# Mutating a minibinder against a CGNR zinc finger protein

The binder covered a mostly helical patch of a CGNR zinc finger domain-containing protein from Bacillaceae, where charged, polar and hydrophobic side chains lie close together. All structures and binding outcomes here were computed from modelled interfaces, not measured.

Target: MNENIETVLSFLNTWEISNRDRVPFENLSTPQALQQFIQTHLGLTNSIDSLDEVRNFRNDLRSSIQTDLEEMINEWLIVRKIVPRVSHAMGKFKLGFSAPSKESVIDQVLIATLETIQDGDINRIKSCPDCKYFFFDKSKSNTKKWCSMNKNSPTGRACGTIAKVRRHREKNKK

Starting binder (65 residues): SPDYFGEFSDMDADEIAAKIEELGAQEDTDDVRIQLYALIIASRNHAGENPEYAEFIKRAKEILS

In silico complex, binder last:
């Protein structure tokens, strides 16, 4: 799994729901939490983006990445002034993307998303139906539906197992 | 460069409504388009809890079309 996909997933998952109690949790709760995220996951010392704008972008990306990504991402590209960039290195031309500032978490995640689209992998980024956690489907057929995460589960059970047991119990009550 | 998202995020619903119509009355420039898109983005944060903001997004998209 490449660095762009890891960047996108870690950003998407800054909002999460525990399997156990189904309570949402906002990991980008303060400017300090955002600072810790950008240092840990992006290698940035600072970001010019406000916390509110970063959360807004994260929410837009979470809601659209499996549905109407095209409209949402093009709106952000216009506002952030992201442009294509041609580079030439080691005898090869490459088409990339650039932003007006390198010190923006929004712009770095936007560019990582664009590069994931360009690589043909964006449709493998999926939201788990049980915990809403975003994962990368590494399966050959791109058919995985649930994440493998046992996050905050007292039983250590994977997502999907809980839903199947719940549906079985509901059916058998009759 | 201007921080339109920050500006529009601090506005209340009446101010947003007025800003949309102000922008719609201006010449169709790149800067006006950027402001309308920033307004759509800022409004989306509220649209799940306040249906007025969904109408602001619709109106801004109409002006942009």
């Amino acid at each position: 799994m490449n660095e762009n996909i890891e960047t996108v997933l870690s950003f998407l998952n800054t909002w999460e729901i525990s399997n156990r109690d189904r309570v949402p949790f906002e990991n980008l709760s303060t400017p300090q939490a955002l600072q810790q995220f950008i240092q840990t996951h992006l290698g940035l010392t600072n970001s010019i983006d406000s916390l509110d704008e970063v959360r807004n972008f994260r929410n837009d990306l979470r809601s659209s990445i499996q549905t109407d990504l095209e409209e949402m991402i093009n709106e952000w590209l216009i506002v952030r002034k992201i442009v294509p960039r041609v580079s030439h290195a080691m005898g090869k031309f490459k088409l990339g993307f650039s932003a007006p500032s390198k010190e923006s978490v929004i712009d770095q995640v936007l560019i990582a998303t664009l590069e994931t689209i360009q690589d043909g992998d964006i449709n493998r980024i999926k939201s788990c139906p049980d915990c809403k956690y975003f994962f990368f489907d590494k399966s050959k057929s791109n058919t995985k539906k649930w994440c493998s995460m046992n996050k905050n589960s007292p039983t250590g059970r994977a997502c999907g197992t809980i839903a199947k047991v719940r549906r079985h119990r509901e059916k058998n009550k009759k | 460069s201007p921080d339109y998202f920050g500006e529009f995020s601090d506005m209340d619903a009446d101010e947003i409504a007025a800003k949309i119509e102000e922008l719609g009355a201006q010449e169709d420039t790149d800067d006006v388009r950027i402001q309308l898109y920033a307004l759509i983005i800022a409004s989306r944060n509220h649209a799940g809890e306040n249906p007025e903001y969904a109408e602001f997004i619709k109106r801004a998209k109409e002006i942009l079309s």

Each mutant was built on, and compared with, the current lead. Mutated residues are the binder's, and their contact partners are the target's.

## 1. Leucine in place of Lys61

Lys61, on helix 4, formed a salt bridge with Glu71. With leucine there, predicted binding got far worse. No reliable binding pose emerged, plausibly because leucine cannot pair with a carboxylate.

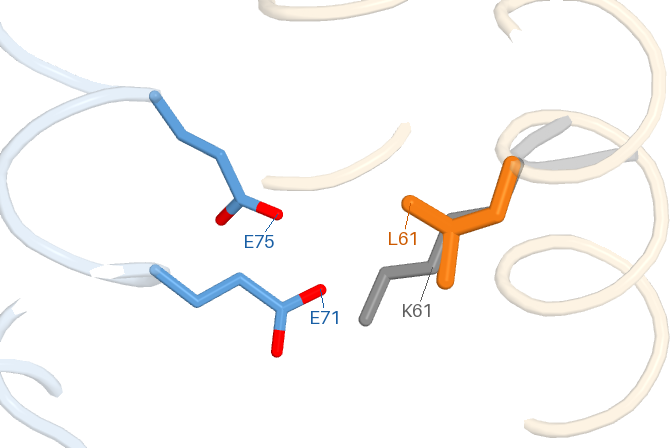
Leucine (orange) in place of Lys61 (gray), overlaid on the lead's pose, with target Glu71 and Glu75 (blue). Throughout, dashed lines are the polar contacts of just the one model drawn; the discussion ignores those that don't recur across predictions.

## 2. Tyrosine in place of Ile41

Ile41, on helix 3, nestled against Glu75, Trp76 and Val79 and made a backbone hydrogen bond to Asn56. Tyrosine was likely a major setback. The binder could not be placed with confidence, suggesting that the ring was too bulky.

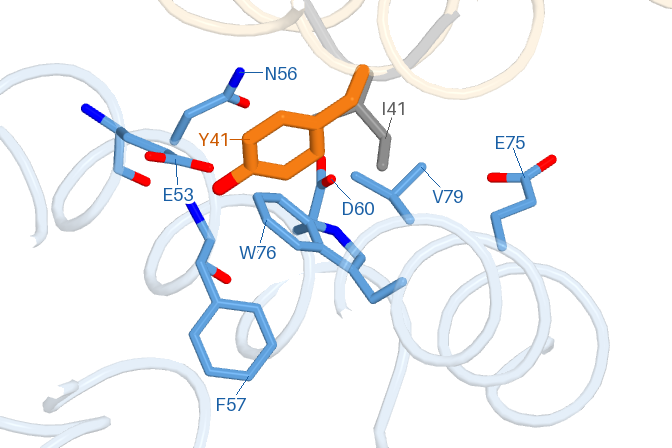
Tyrosine in place of Ile41, overlaid near target Glu75, Trp76 and Val79.

## 3. Histidine in place of Arg44

Arg44, on helix 3, lay against Asp60 and formed salt bridges with it and Glu75. Modelled binding after this mutation was sharply reduced. There was no convincing pose; histidine, shorter and mostly neutral, probably could not span the two acids.

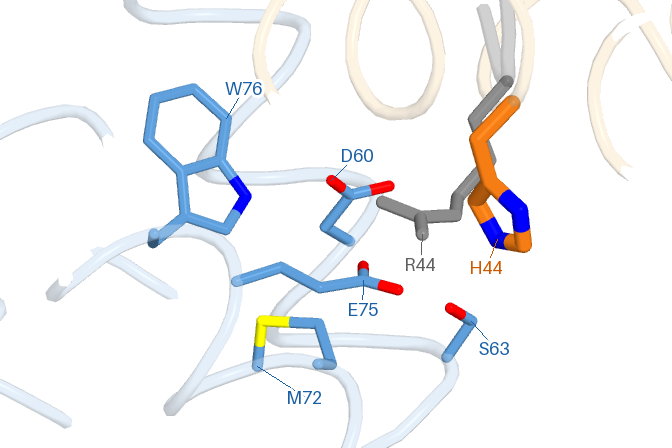
Histidine in place of Arg44, overlaid near target Asp60 and Glu75.

## 4. Tyrosine in place of Ile40

Ile40, also on helix 3, only grazed Glu75. What tyrosine did to predicted binding was weaken it greatly. The complex became uncertain, which so marginal a contact does not explain. Perhaps the ring disturbed the binder's own packing.

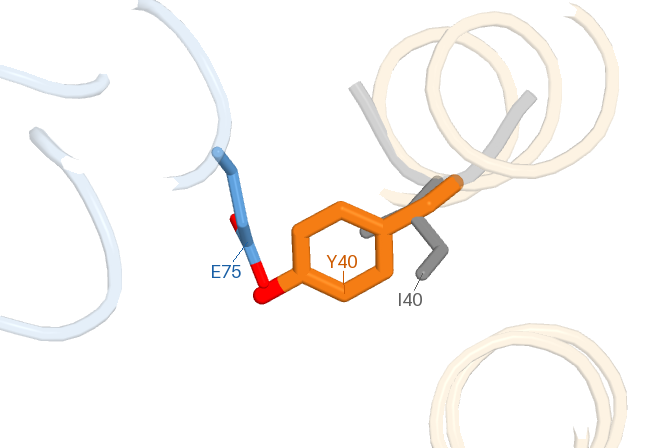
Tyrosine in place of Ile40, overlaid near target Glu75.

## 5. Tyrosine in place of Phe5, glutamine in place of Asn45

Phe5, on helix 1, rested on Asp52, Glu53 and Asn56, while Asn45, on helix 3, touched Asn56. Computed binding improved, and this mutant became the current lead.

Tyr5 lay against Glu53 and Trp76 and hydrogen-bonded to Asn56, which Gln45 still touched. A ring with a polar tip may suit this mixed surface, but neither mutation was tested alone.

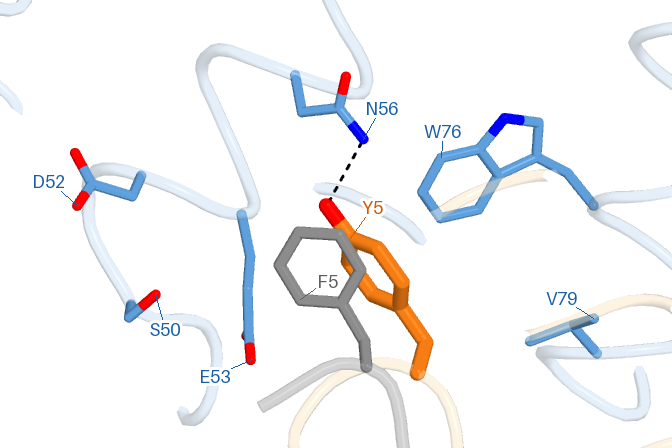
Tyrosine in place of Phe5, with target Glu53, Asn56 and Trp76.

## 6. Histidine in place of Tyr5, lysine in place of Arg44

Tyr5 contacted Glu53, Asn56 and Trp76, and Arg44 bridged Asp60 and Glu75. This mutant showed a loss in predicted affinity.

His5 touched Glu53, Trp76 and Val79 and hydrogen-bonded to Arg80, while Lys44 kept both bridges. Binder Pro2 and Gln45 gained backbone hydrogen bonds to Lys81 and Asn56, respectively, and binder Asp3 no longer crowded Glu53. However, binder Ile41 lost its contact with Glu75. These mixed changes did not single out a cause.

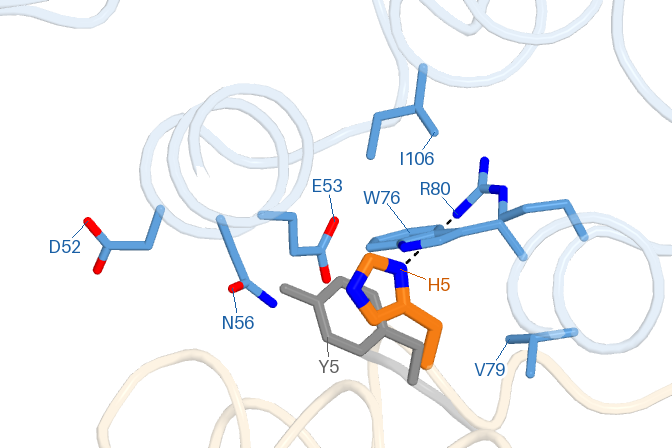
Histidine in place of Tyr5, with target Glu53, Trp76, Val79 and Arg80.

## 7. Lysine in place of Arg44

Here only the arginine bridging Asp60 and Glu75 changed. Predicted binding got far worse. Lysine kept the same contacts, so they do not explain the drop, though arginine's broad guanidinium group may hold two acids in better geometry. By comparison, His5 apparently softened the loss in mutant 6.

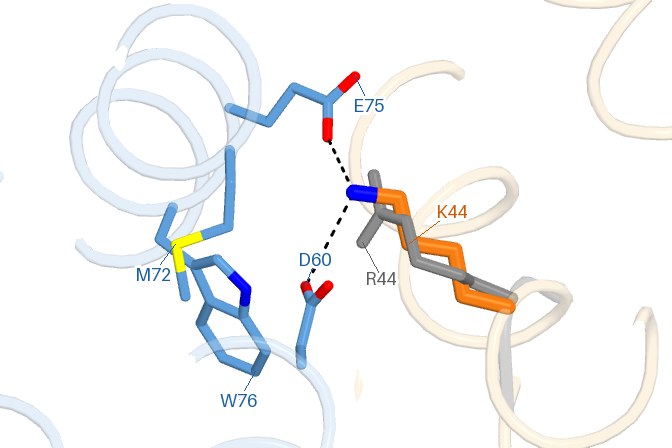
Lysine in place of Arg44, with target Asp60 and Glu75.

## 8. Asparagine in place of Asp3

Asp3, in the N-terminal loop, sat near the similarly charged Glu53. Asparagine was likely an improvement, and it joined the current lead. Asn3 only brushed Glu53 and Arg80, and binder Tyr5 lost its hydrogen bond to Asn56. Removing the repulsion with little change in shape probably outweighed that loss.

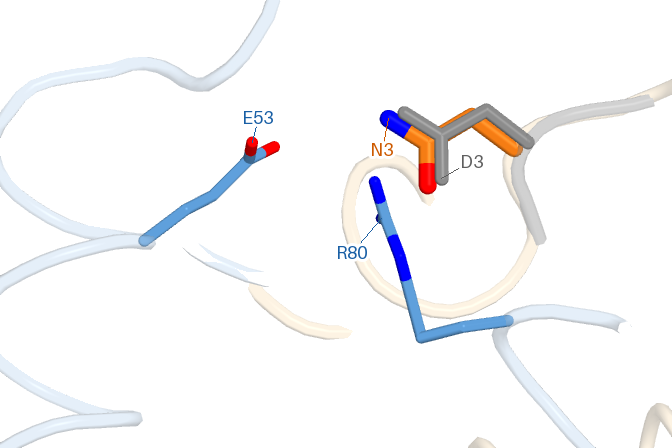
Asparagine in place of Asp3, with target Glu53 and Arg80.

## 9. Arginine in place of Lys61

Lys61 paired with Glu71. Modelled binding after the swap was about unchanged, so lysine stayed. Arg61 leaned on Glu71 and bridged both it and Glu75. A positive charge seemed sufficient here, perhaps because binder Arg44 already engaged Glu75.

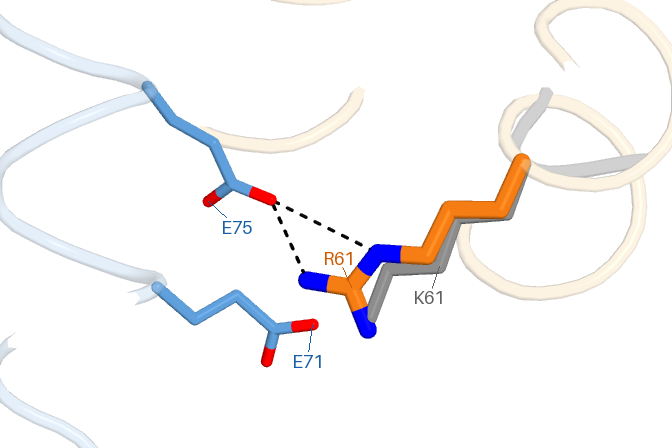
Arginine in place of Lys61, with target Glu71 and Glu75.

## 10. Arginine in place of Ser1, glutamate in place of Tyr5

Ser1, at the N-terminus, hydrogen-bonded to Lys81, and Tyr5 rested on Glu53 and Trp76. Together the mutations greatly weakened predicted binding.

Arg1 put positive charge beside Lys81, while Glu5 touched Trp76 and Val79 and paired with Arg80. Repulsion, loss of the ring, or both may have outweighed the new salt bridge.

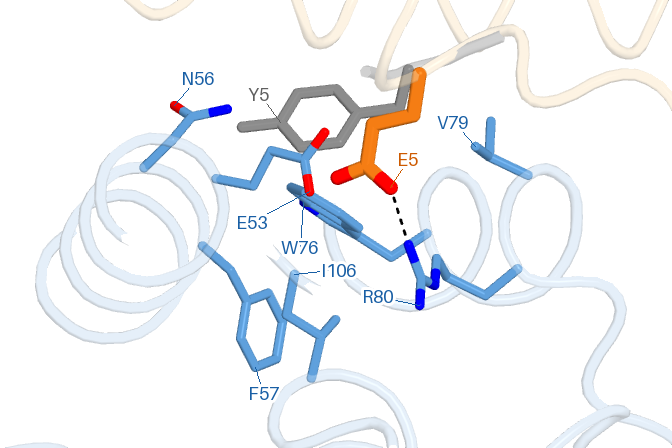
Glutamate in place of Tyr5, with target Glu53, Trp76, Val79 and Arg80.

## 11. Valine in place of Ile34, serine in place of Ile41

Ile34, on helix 3, skimmed Ile78, Val79 and Lys81, whereas Ile41 sat against Glu75, Trp76 and Val79. Computed binding deteriorated severely, leaving no dependable pose. Small, polar serine probably gave up important hydrophobic packing, although its effect was not isolated.

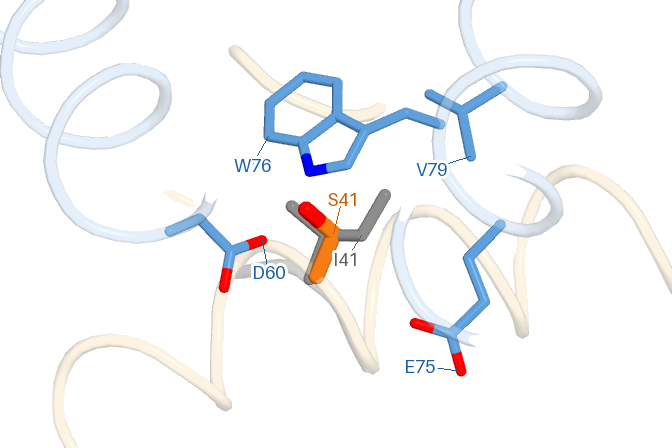
Serine in place of Ile41, overlaid near target Glu75, Trp76 and Val79.

## 12. Phenylalanine in place of Tyr37

Tyr37, on helix 3, lay across Glu75 and Ile78. The mutant lost predicted affinity. Phe37 kept both contacts, leaving the reason unclear; the hydroxyl may simply suit the polar surroundings better.

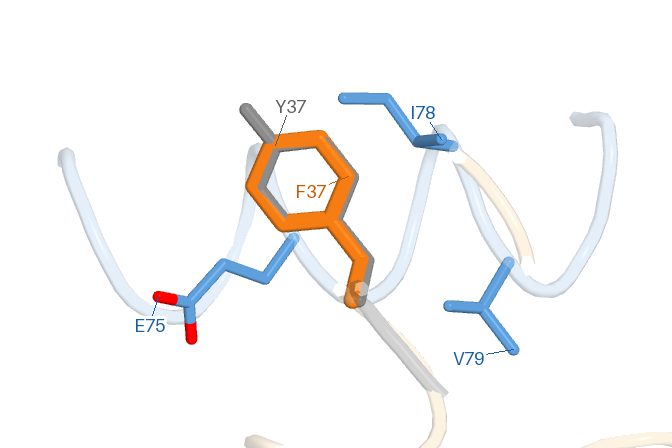
Phenylalanine in place of Tyr37, with target Glu75, Ile78 and Val79.

## 13. Lysine in place of Ser1, proline in place of Arg44

Ser1 hydrogen-bonded to Lys81, and Arg44 held Asp60 and Glu75. With these mutations, modelled binding got far worse, and no trustworthy pose remained. Proline cannot form salt bridges and tends to break helices, while Lys1 may have repelled Lys81.

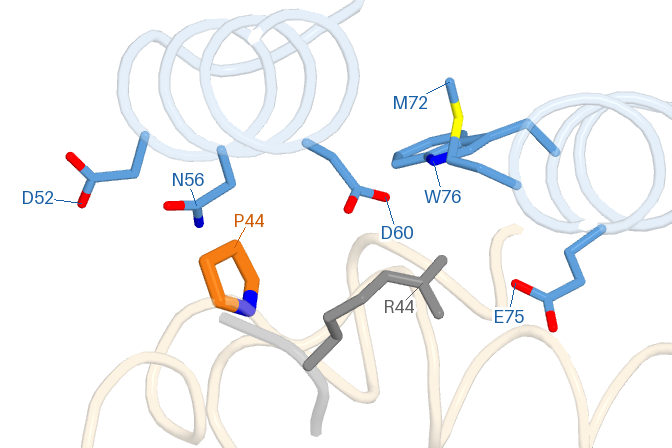
Proline in place of Arg44, overlaid near target Asp60 and Glu75.

## 14. Aspartate in place of Ser1, phenylalanine in place of Gly6

Ser1 hydrogen-bonded to Lys81, while Gly6, on helix 1, scarcely reached Glu53. The pair was likely a setback.

Asp1 formed a salt bridge with Lys81, Phe6 pressed against Glu53, and binder Tyr5 regained its hydrogen bond to Asn56. These gains do not account for the result, though shielding an acid from water with a nonpolar ring can be costly.

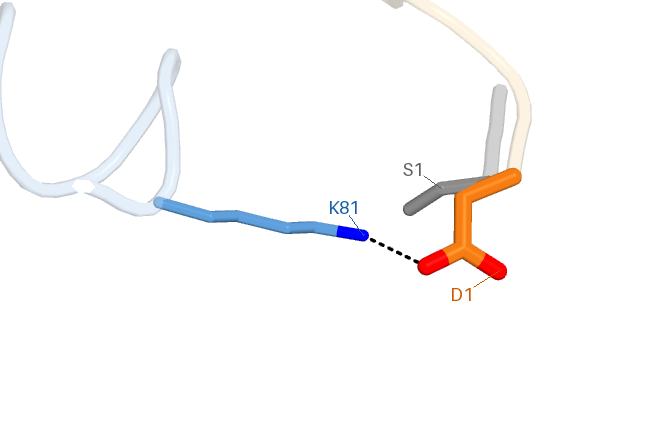
Aspartate in place of Ser1, with target Lys81.

## 15. Glutamate in place of Ile34

Ile34 lightly touched Ile78, Val79 and Lys81. Predicted binding after this mutation was essentially unchanged, and isoleucine was kept. Glu34 paired with Lys81, and binder Tyr5 again hydrogen-bonded to Asn56. A salt bridge at the rim may add little because water competes for both charges.

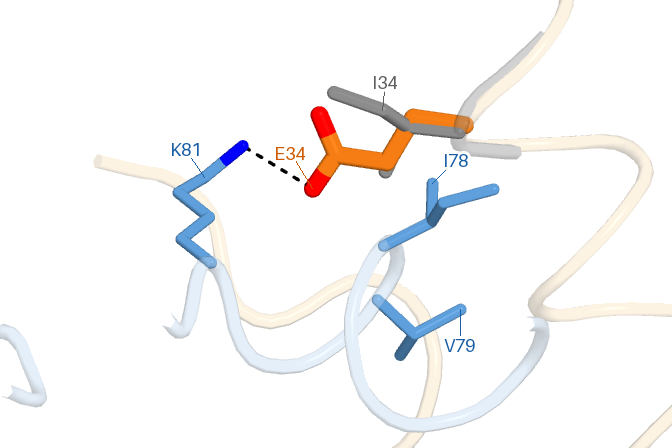
Glutamate in place of Ile34, with target Ile78, Val79 and Lys81.

## 16. Glutamate in place of Ile41

Ile41 was tucked against Glu75, Trp76 and Val79. Glutamate drastically weakened computed binding. No credible complex emerged, probably because a carboxylate fits poorly against hydrophobic residues flanked by acids.

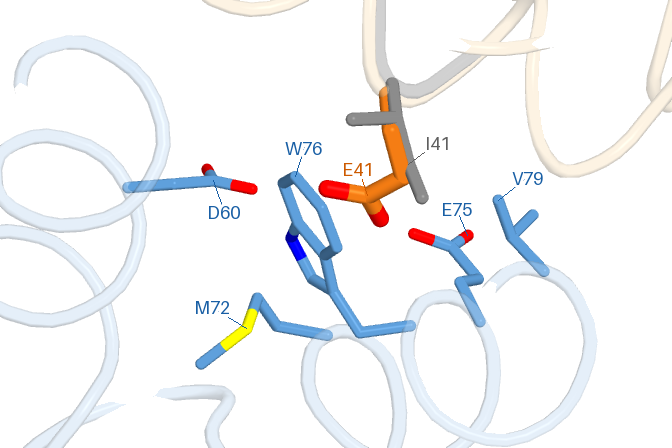
Glutamate in place of Ile41, overlaid near target Asp60, Glu75, Trp76 and Val79.

## 17. Lysine in place of Asp10

Asp10, on helix 1, had no consistent contact with the target. Predicted binding improved, making this the current lead. Lys10 had no steady partner either, so contacts cannot explain the gain. A less negative binder may face less long-range repulsion from this acidic patch.

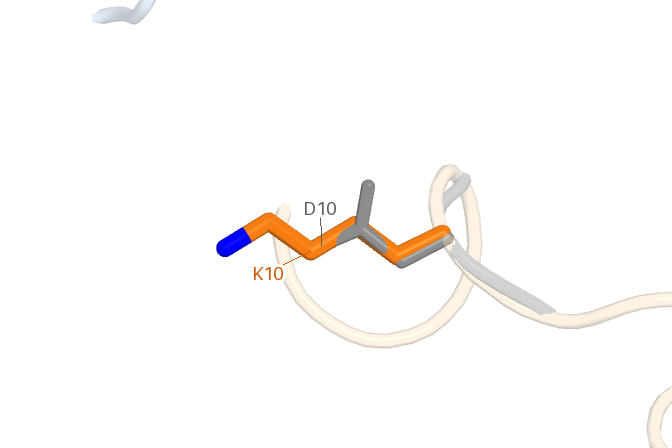
Lysine in place of Asp10, with no target residue close enough to draw.

## 18. Leucine in place of Tyr5, isoleucine in place of Arg44

Tyr5 touched Glu53 and Trp76, and Arg44 bridged Asp60 and Glu75. This mutant showed a large loss in predicted affinity and had no well-defined pose. Losing the bridges was a likely cause, in line with the other Arg44 replacements, though Leu5 may have contributed.

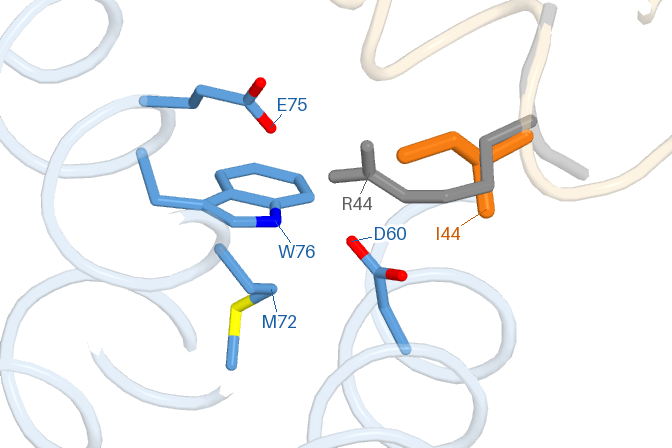
Isoleucine in place of Arg44, overlaid near target Asp60 and Glu75.

## What this target wants from a binder

Mutant 17 was the best overall, with far better predicted binding than the start. It carried asparagine in place of Asp3, tyrosine in place of Phe5, lysine in place of Asp10 and glutamine in place of Asn45.

Final binder: SPNYYGEFSKMDADEIAAKIEELGAQEDTDDVRIQLYALIIASRQHAGENPEYAEFIKRAKEILS

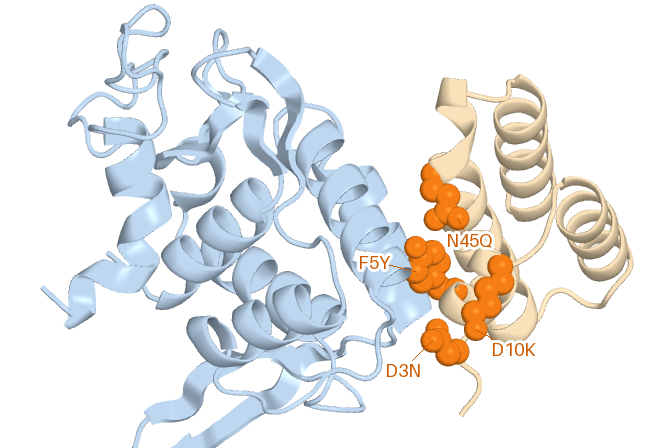
The final complex, with the target pale blue, the binder pale orange and side chains that differ from the start as orange spheres.

The predictions favored an interface built on binder helix 3, with medium-sized, hydrophobic Ile41 against target Trp76 and Val79, and arginine specifically at 44, between target Asp60 and Glu75. Alongside them, binder Tyr37 was preferred over phenylalanine against Glu75 and Ile78, Ala38 touched Val79, and Gln45 hydrogen-bonded to Asn56. The favored designs also had a polar aromatic at 5, a positive charge at 61 facing target Glu71, and no acid at 3 or 10.

The predictions argued against bulky, small polar or acidic side chains at 41, tyrosine at 40, and every replacement tried at 44, even lysine. Extra salt bridges at the rim brought no predicted gain in the mutants that formed them.